# Nanobody substitutions against an MmcQ/YjbR family protein

The target is an MmcQ/YjbR family DNA-binding protein, or possibly one domain of it. The site considered here is mostly helical, with contributions from loops and a strand, and it mixes charged and nonpolar side chains.

Target sequence: MNGPLDSWDKAEAFALTLPGTARSTIYNMPMVMVAKNRRPFLVTGHEAKTSFAVPVDEGYAEMLMETDPDSFWQSPHYAGSGAVLVRYASPDPERVRHVIEHAHALAAVKKNRPPRKK

Starting nanobody (VHH): QVQLVETGGGLVQAGGSLRLSCAASGNISLILRMGWYRQAPGKQRELVAAILLNGYTVYADSVQGRFTISRDNAKNAVYLQMNSLTPEDTAVYFCNALIVPRDDPDGSQRYWGQGTQVTVSS

Predicted complex (target, then binder):
Amino acid sequence: MNGPLDSWDKAEAFALTLPGTARSTIYNMPMVMVAKNRRPFLVTGHEAKTSFAVPVDEGYAEMLMETDPDSFWQSPHYAGSGAVLVRYASPDPERVRHVIEHAHALAAVKKNRPPRKK
Amino acid sequence: QVQLVETGGGLVQAGGSLRLSCAASGNISLILRMGWYRQAPGKQRELVAAILLNGYTVYADSVQGRFTISRDNAKNAVYLQMNSLTPEDTAVYFCNALIVPRDDPDGSQRYWGQGTQVTVSS
């Protein structure tokens, strides 16, 4: 898995190489989840023209934004949360791949996602 | 129960080096991330360095090139080699980890060490 992650299709393709993953949707947004517990770790998100969303933890989101704001940011929708927006224009796709791998590991240890009731 | 224990802090002259260690112990299933934060008096806690499960490292700009983080998965330990120290590096350094405890069915949690003082004199 090399080369840029400058589109949803490329980011999704990389995410699907990780163990036990599946494509799905959340609120009609394309996403990749850990299949066994249905927890998302890659979502098109609310800034889909420029970025995809990666749920991580609050501390790691802050770390990423402080050290690489050209790749990582939060909109007001995500501010102060554990989710970070990843710019498709990121100059560091290797770091982006590592962030996706970390998000996958975080998702894999969570309890099953509750059934959709909306 | 999970505990993080830091060692290696102390007093050092400017230009010197220190190596910090942090070992995690207890009911640990998986360590997803380990790292170091620091807090100087009157300042907010800030990231110093972190290392992910897959070995990828992140450094604050102020320490890039001077500090090196590494981990020993067999010992559940993380290390911070700090070179070319300056008085601006004076702070309490905290080990931080994202850990899945063996006895916690809710998954991962963040853990902090007690902190170790690093003092760099001019």

Every verdict on binding comes from assessing predicted structures, so structures and outcomes alike are computed rather than measured. Residues are numbered sequentially along each chain, without an antibody numbering scheme. Each design is built from and compared with the current lead. At first this is the starting nanobody, which cannot be placed on the target with confidence.

## Design 1: L32Y + L98M + P105Q

L32Y + L98M + P105Q is predicted to impair binding. The binder gains an aromatic ring in CDR1, while its CDR3 receives a flexible methionine and loses a rigid proline. Neither version has a reliable placement, so contacts cannot explain the decline. The starting nanobody remains the current lead.

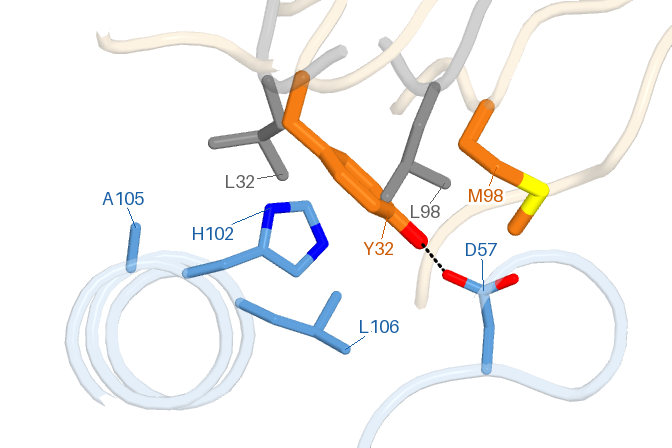
Binder L32Y + L98M near target Asp57, His102, Ala105 and Leu106, with old side chains gray, new ones orange and target residues blue. Here and below, any dashes link polar atoms that lie close in one sampled model; the text follows the consensus of the predictions, so the two can differ.

## Design 2: L32W + Y59K

L32W + Y59K is predicted to be harmful and is dropped. It puts a bulky indole in the binder's CDR1 and a positive charge in CDR2. The binding mode stays uncertain, and the two effects cannot be separated.

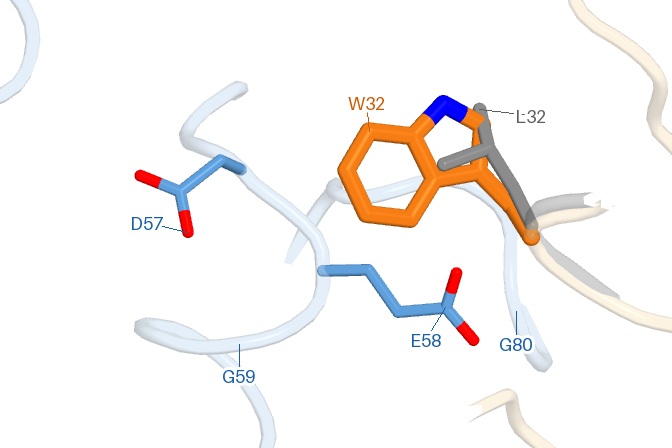
Binder L32W near target Asp57, Glu58, Gly59 and Gly80, with the old binder laid onto the new pose.

## Design 3: R33Y + L98S + R110H

R33Y + L98S + R110H is predicted to stabilize the complex, and a credible binding mode appears. Binder Tyr33 in CDR1 rests against target Tyr60. In CDR3, Ser98 and His110 hydrogen-bond to target Asp57, and His110 also lies against target Gly59. Aromatic packing and polar partners for the carboxylate plausibly help, though no single substitution can take the credit. This design becomes the current lead.

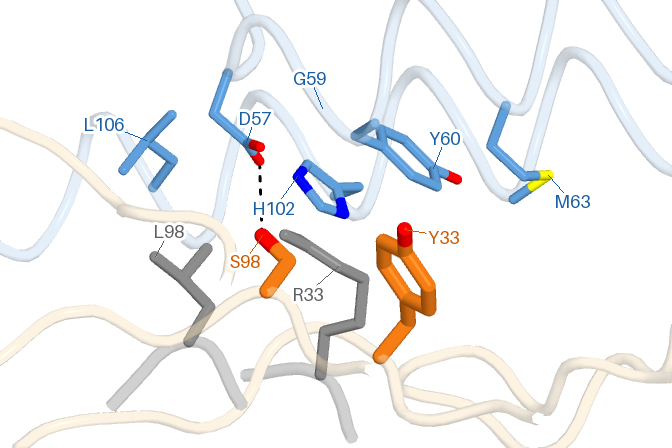
Binder R33Y + L98S near target Asp57, Gly59, Tyr60 and Met63.

## Design 4: V58Q + D106E + S108R

With V58Q + D106E + S108R, the modelled interface holds about level. Binder Gln58 hydrogen-bonds to target Arg95, but binder Tyr56 loses its packing against that arginine. Binder Glu106 keeps the salt bridge to target Arg39 and the hydrogen bond to the Lys111 backbone, and adds a salt bridge to Lys110. Binder Arg108 finds no consistent partner. Gains and losses may cancel, and none of the substitutions is kept.

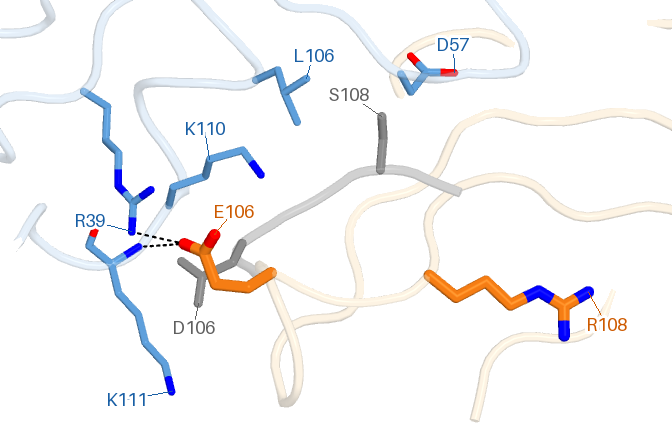
Binder D106E + S108R near target Arg39, Asp57, Lys110 and Lys111.

## Design 5: Y56N

Y56N is predicted to destabilize the complex severely and is rejected. In the current lead, this CDR2 tyrosine lies against target Arg95 and His98. With asparagine, the nanobody has no dependable placement. The small amide probably cannot replace the broad surface that a ring offers these helical side chains.

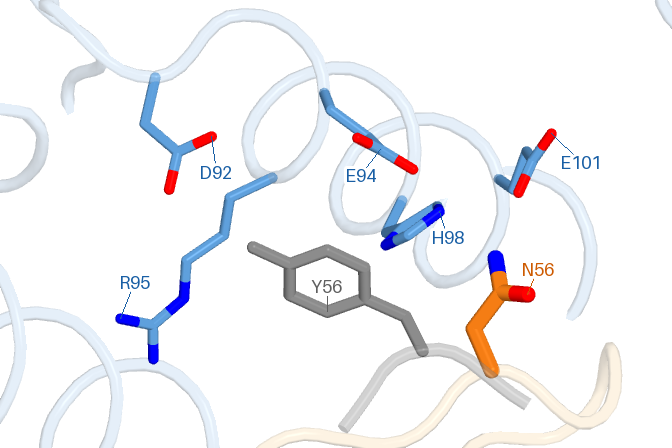
Binder Y56N near target Arg95, His98 and Glu101.

## Design 6: D106N

The modelled interface deteriorates with D106N. Binder Asp106 in CDR3 forms a salt bridge with target Arg39, and it also rests against target Lys111 and hydrogen-bonds to its backbone. Asparagine only grazes those residues and Lys110. Because the side chain hardly changes size, the lost negative charge is the likely cause. Asp106 stays.

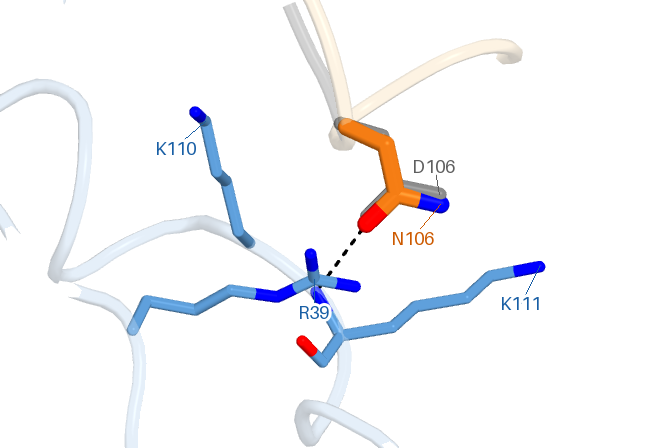
Binder D106N near target Arg39, Lys110 and Lys111.

## Design 7: S108G

S108G is predicted to be harmless, with no clear benefit. Binder Ser108 in CDR3 only brushes target Asp57 and Leu106, and glycine keeps a faint contact with Asp57. Elsewhere, binder Leu32 gains packing against target Ala105. The serine side chain seems to contribute little, and the current lead is unchanged.

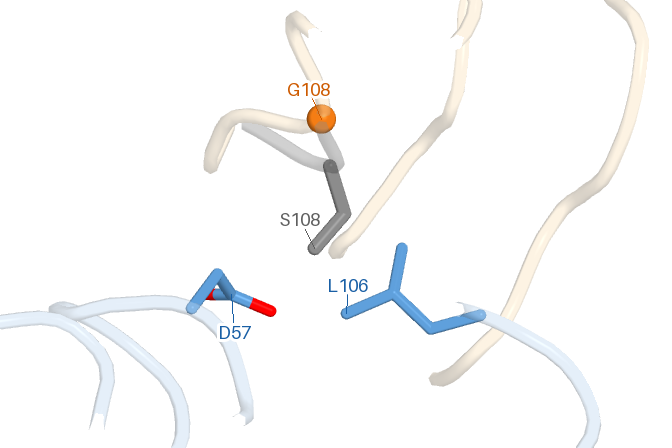
Binder S108G near target Asp57 and Leu106.

## Design 8: L30F + Y33R + S108G

L30F + Y33R + S108G is predicted to impair binding greatly and is discarded. In the current lead, binder Leu30 contacts target Ala105 and Val109, while binder Tyr33 meets target Tyr60. The variant cannot be positioned reliably. Since S108G alone is tolerated, the CDR1 substitutions are the likelier causes, through added bulk at position 30, loss of the ring at 33, or both.

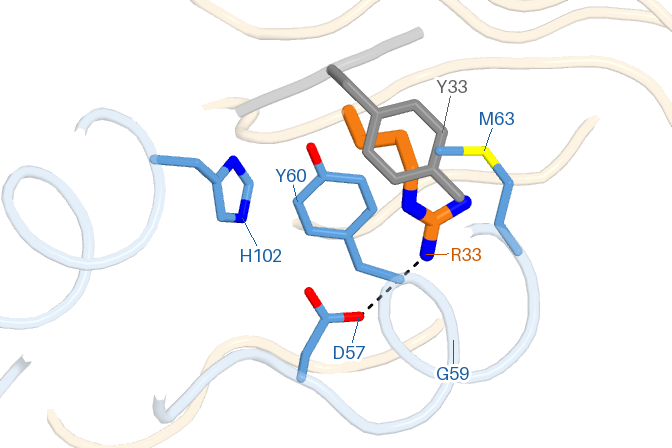
Binder Y33R near target Asp57, Gly59, Tyr60 and Met63.

## Design 9: S108T

S108T is predicted to improve binding. Binder Thr108 settles against target Asp57, which serine only skims, and binder Tyr33 gains contact with target Gly59. Threonine keeps the hydroxyl and adds a methyl group close to the backbone. That compact branch may fill a gap or steady CDR3 in a way that glycine and the long, flexible arginine do not. Thr108 enters the current lead.

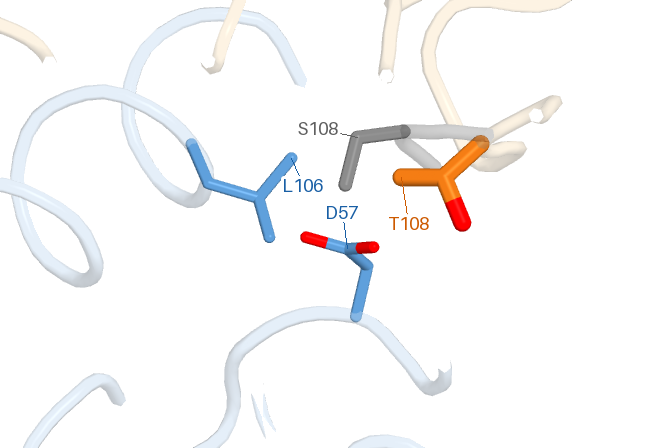
Binder S108T near target Asp57 and Leu106.

## Design 10: N54Y + Y56D + V100Y

Under N54Y + Y56D + V100Y, the modelled interface deteriorates sharply, leaving no trustworthy pose. Beforehand, binder Asn54 hydrogen-bonds to target Glu101, binder Tyr56 covers target Arg95 and His98, and binder Val100 meets target Val109. Given the result of Y56N, losing the Tyr56 ring may be explanation enough, although the new tyrosines could also crowd the site. The current lead stands.

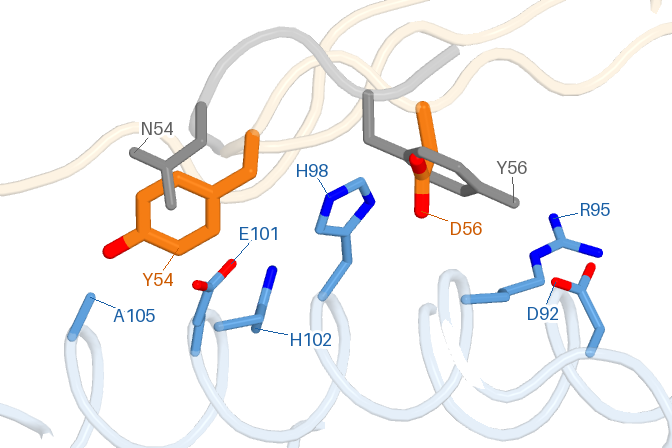
Binder N54Y + Y56D near target Arg95, His98 and Glu101.

## Design 11: L32H

L32H is predicted to be very harmful. Binder Leu32 in CDR1 nestles among target Asp57, His102 and Leu106, and with histidine the binding mode becomes uncertain. A flat, polar imidazole is probably a poor match for a space that suits a branched hydrocarbon. Leu32 is retained.

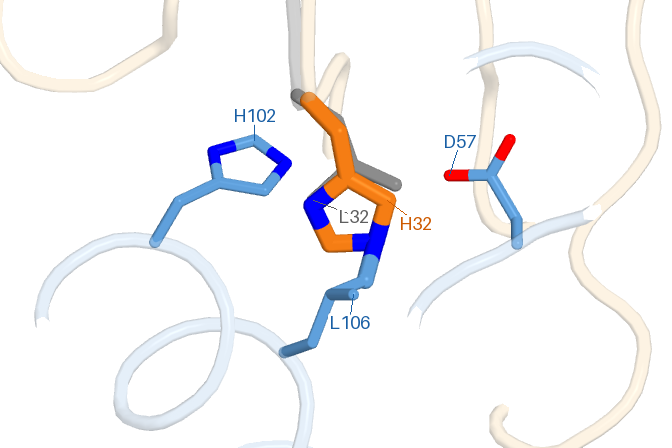
Binder L32H near target Asp57, His102 and Leu106.

## Design 12: V58L

V58L is predicted to leave binding about the same. Binder Val58 in CDR2 makes only glancing contact with target Arg95, whereas leucine reaches target Met63, as binder Tyr33 now does too. The added packing brings no clear gain, for reasons the contacts do not reveal. Leu58 is not carried forward.

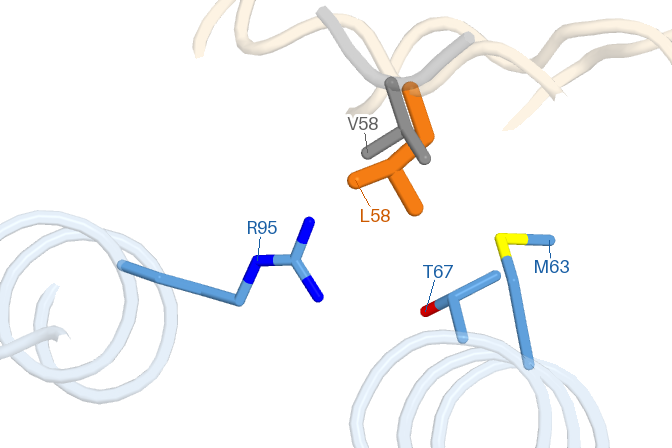
Binder V58L near target Met63, Thr67 and Arg95.

## Design 13: S29L + L53I

The modelled interface improves with S29L + L53I. Binder Ser29 in CDR1 has no regular partner, while leucine lightly touches target Val109. In CDR2, Ile53 keeps the old contact with target Ala105 and adds His102. Binder Tyr33 also gains packing against target Met63. Fuller nonpolar coverage of the helices may explain the gain, but neither substitution is isolated. Both pass into the current lead.

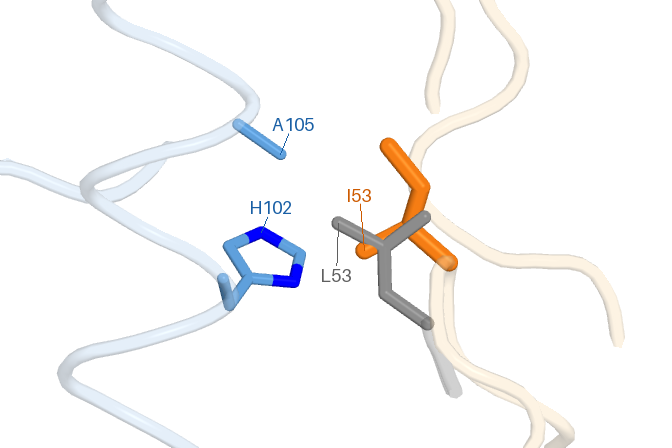
Binder L53I near target His102 and Ala105.

## Design 14: L32K + N54Q

L32K + N54Q is predicted to destabilize the complex strongly, and the nanobody loses its well-defined placement. In the current lead, binder Leu32 sits against target Asp57 and Leu106, while binder Asn54 only just reaches target Glu101. Lysine might seem a natural partner for Asp57, but burying its charge beside Leu106 could be costly. That reading agrees with L32H, although N54Q may contribute. Neither is kept.

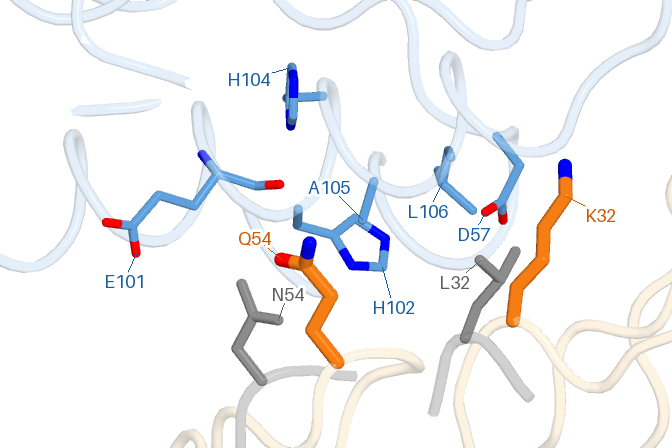
Binder L32K + N54Q near target Asp57, Glu101, His102 and Leu106.

## Design 15: H110R

H110R, which restores the starting residue, is predicted to improve binding greatly. Binder His110 leans against target Asp57, whereas arginine forms salt bridges with target Glu58 and Glu62 and lies over Gly59. Elsewhere, binder Leu47 gains a backbone hydrogen bond to target Glu66, and binder Thr108 reaches target Leu106.

Arginine's length and positive charge appear well suited to this acidic patch, which suggests that Design 3 owes its gain to the other substitutions. Arg110 joins the current lead.

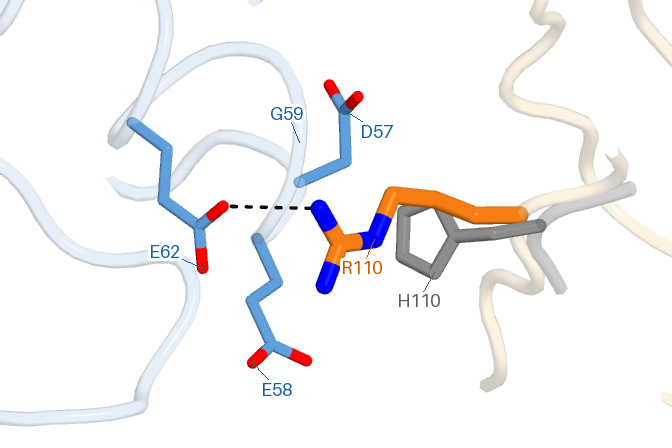
Binder H110R near target Asp57, Glu58, Gly59 and Glu62.

## Design 16: Y33R

Y33R, which also restores a starting residue, is predicted to impair binding. Binder Arg33 forms a salt bridge with target Asp57 and still meets Gly59 and Tyr60, but it gives up Met63. The hydrogen bonds from binder Ser98 to target Asp57 and from the binder's Leu47 backbone to target Glu66 disappear, as does binder Thr108's packing against target Leu106. Arginine may compete with Ser98 for the carboxylate and shift the surrounding interface, costing more than the salt bridge returns. Tyr33 stays.

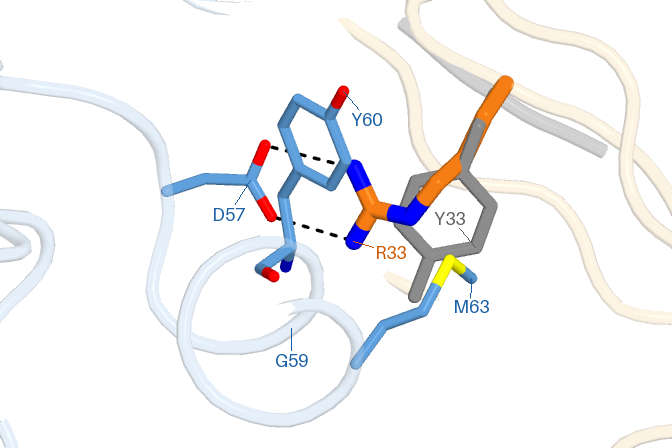
Binder Y33R near target Asp57, Gly59, Tyr60 and Met63.

## Final design: S29L + R33Y + L53I + L98S + S108T

Design 15 is the best overall. It is predicted to bind far better than the starting nanobody, and its interface is modelled with confidence.

Final sequence: QVQLVETGGGLVQAGGSLRLSCAASGNILLILYMGWYRQAPGKQRELVAAILINGYTVYADSVQGRFTISRDNAKNAVYLQMNSLTPEDTAVYFCNASIVPRDDPDGTQRYWGQGTQVTVSS

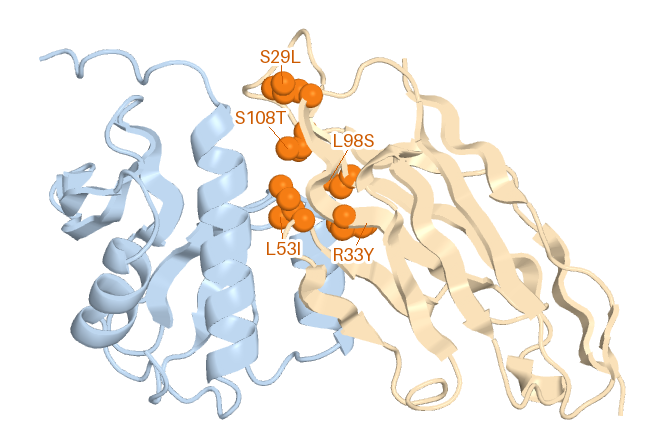
The whole final complex, with the target pale blue, the binder pale orange and side chains that differ from the start as orange spheres.

## What this target wants from a binder

The predictions favor nonpolar and aromatic packing across the target's helices. Aliphatic side chains at binder positions 29, 30, 32, 53 and 100 together cover target His102, Ala105, Leu106 and Val109. Binder Tyr33 lies over target Gly59, Tyr60 and Met63, and binder Tyr56 over target Arg95 and His98. Among these binder residues, single substitutions give the clearest support to Leu32, Tyr33 and Tyr56.

Around that packing, the models favor complementary charges in CDR3: an acidic residue at binder position 106 for target Arg39, and arginine at 110 for target Glu58 and Glu62. Target Asp57 appears best served by small polar neighbors, binder Ser98 and Thr108. Binder position 58 tolerates the alternatives tried.

The predictions argue against polar or charged replacements for binder Leu32, small polar residues in place of Tyr56, neutralizing Asp106 and trading Tyr33 for arginine. A new salt bridge does not by itself improve predicted binding, so it needs to be weighed against the packing and hydrogen bonds it displaces.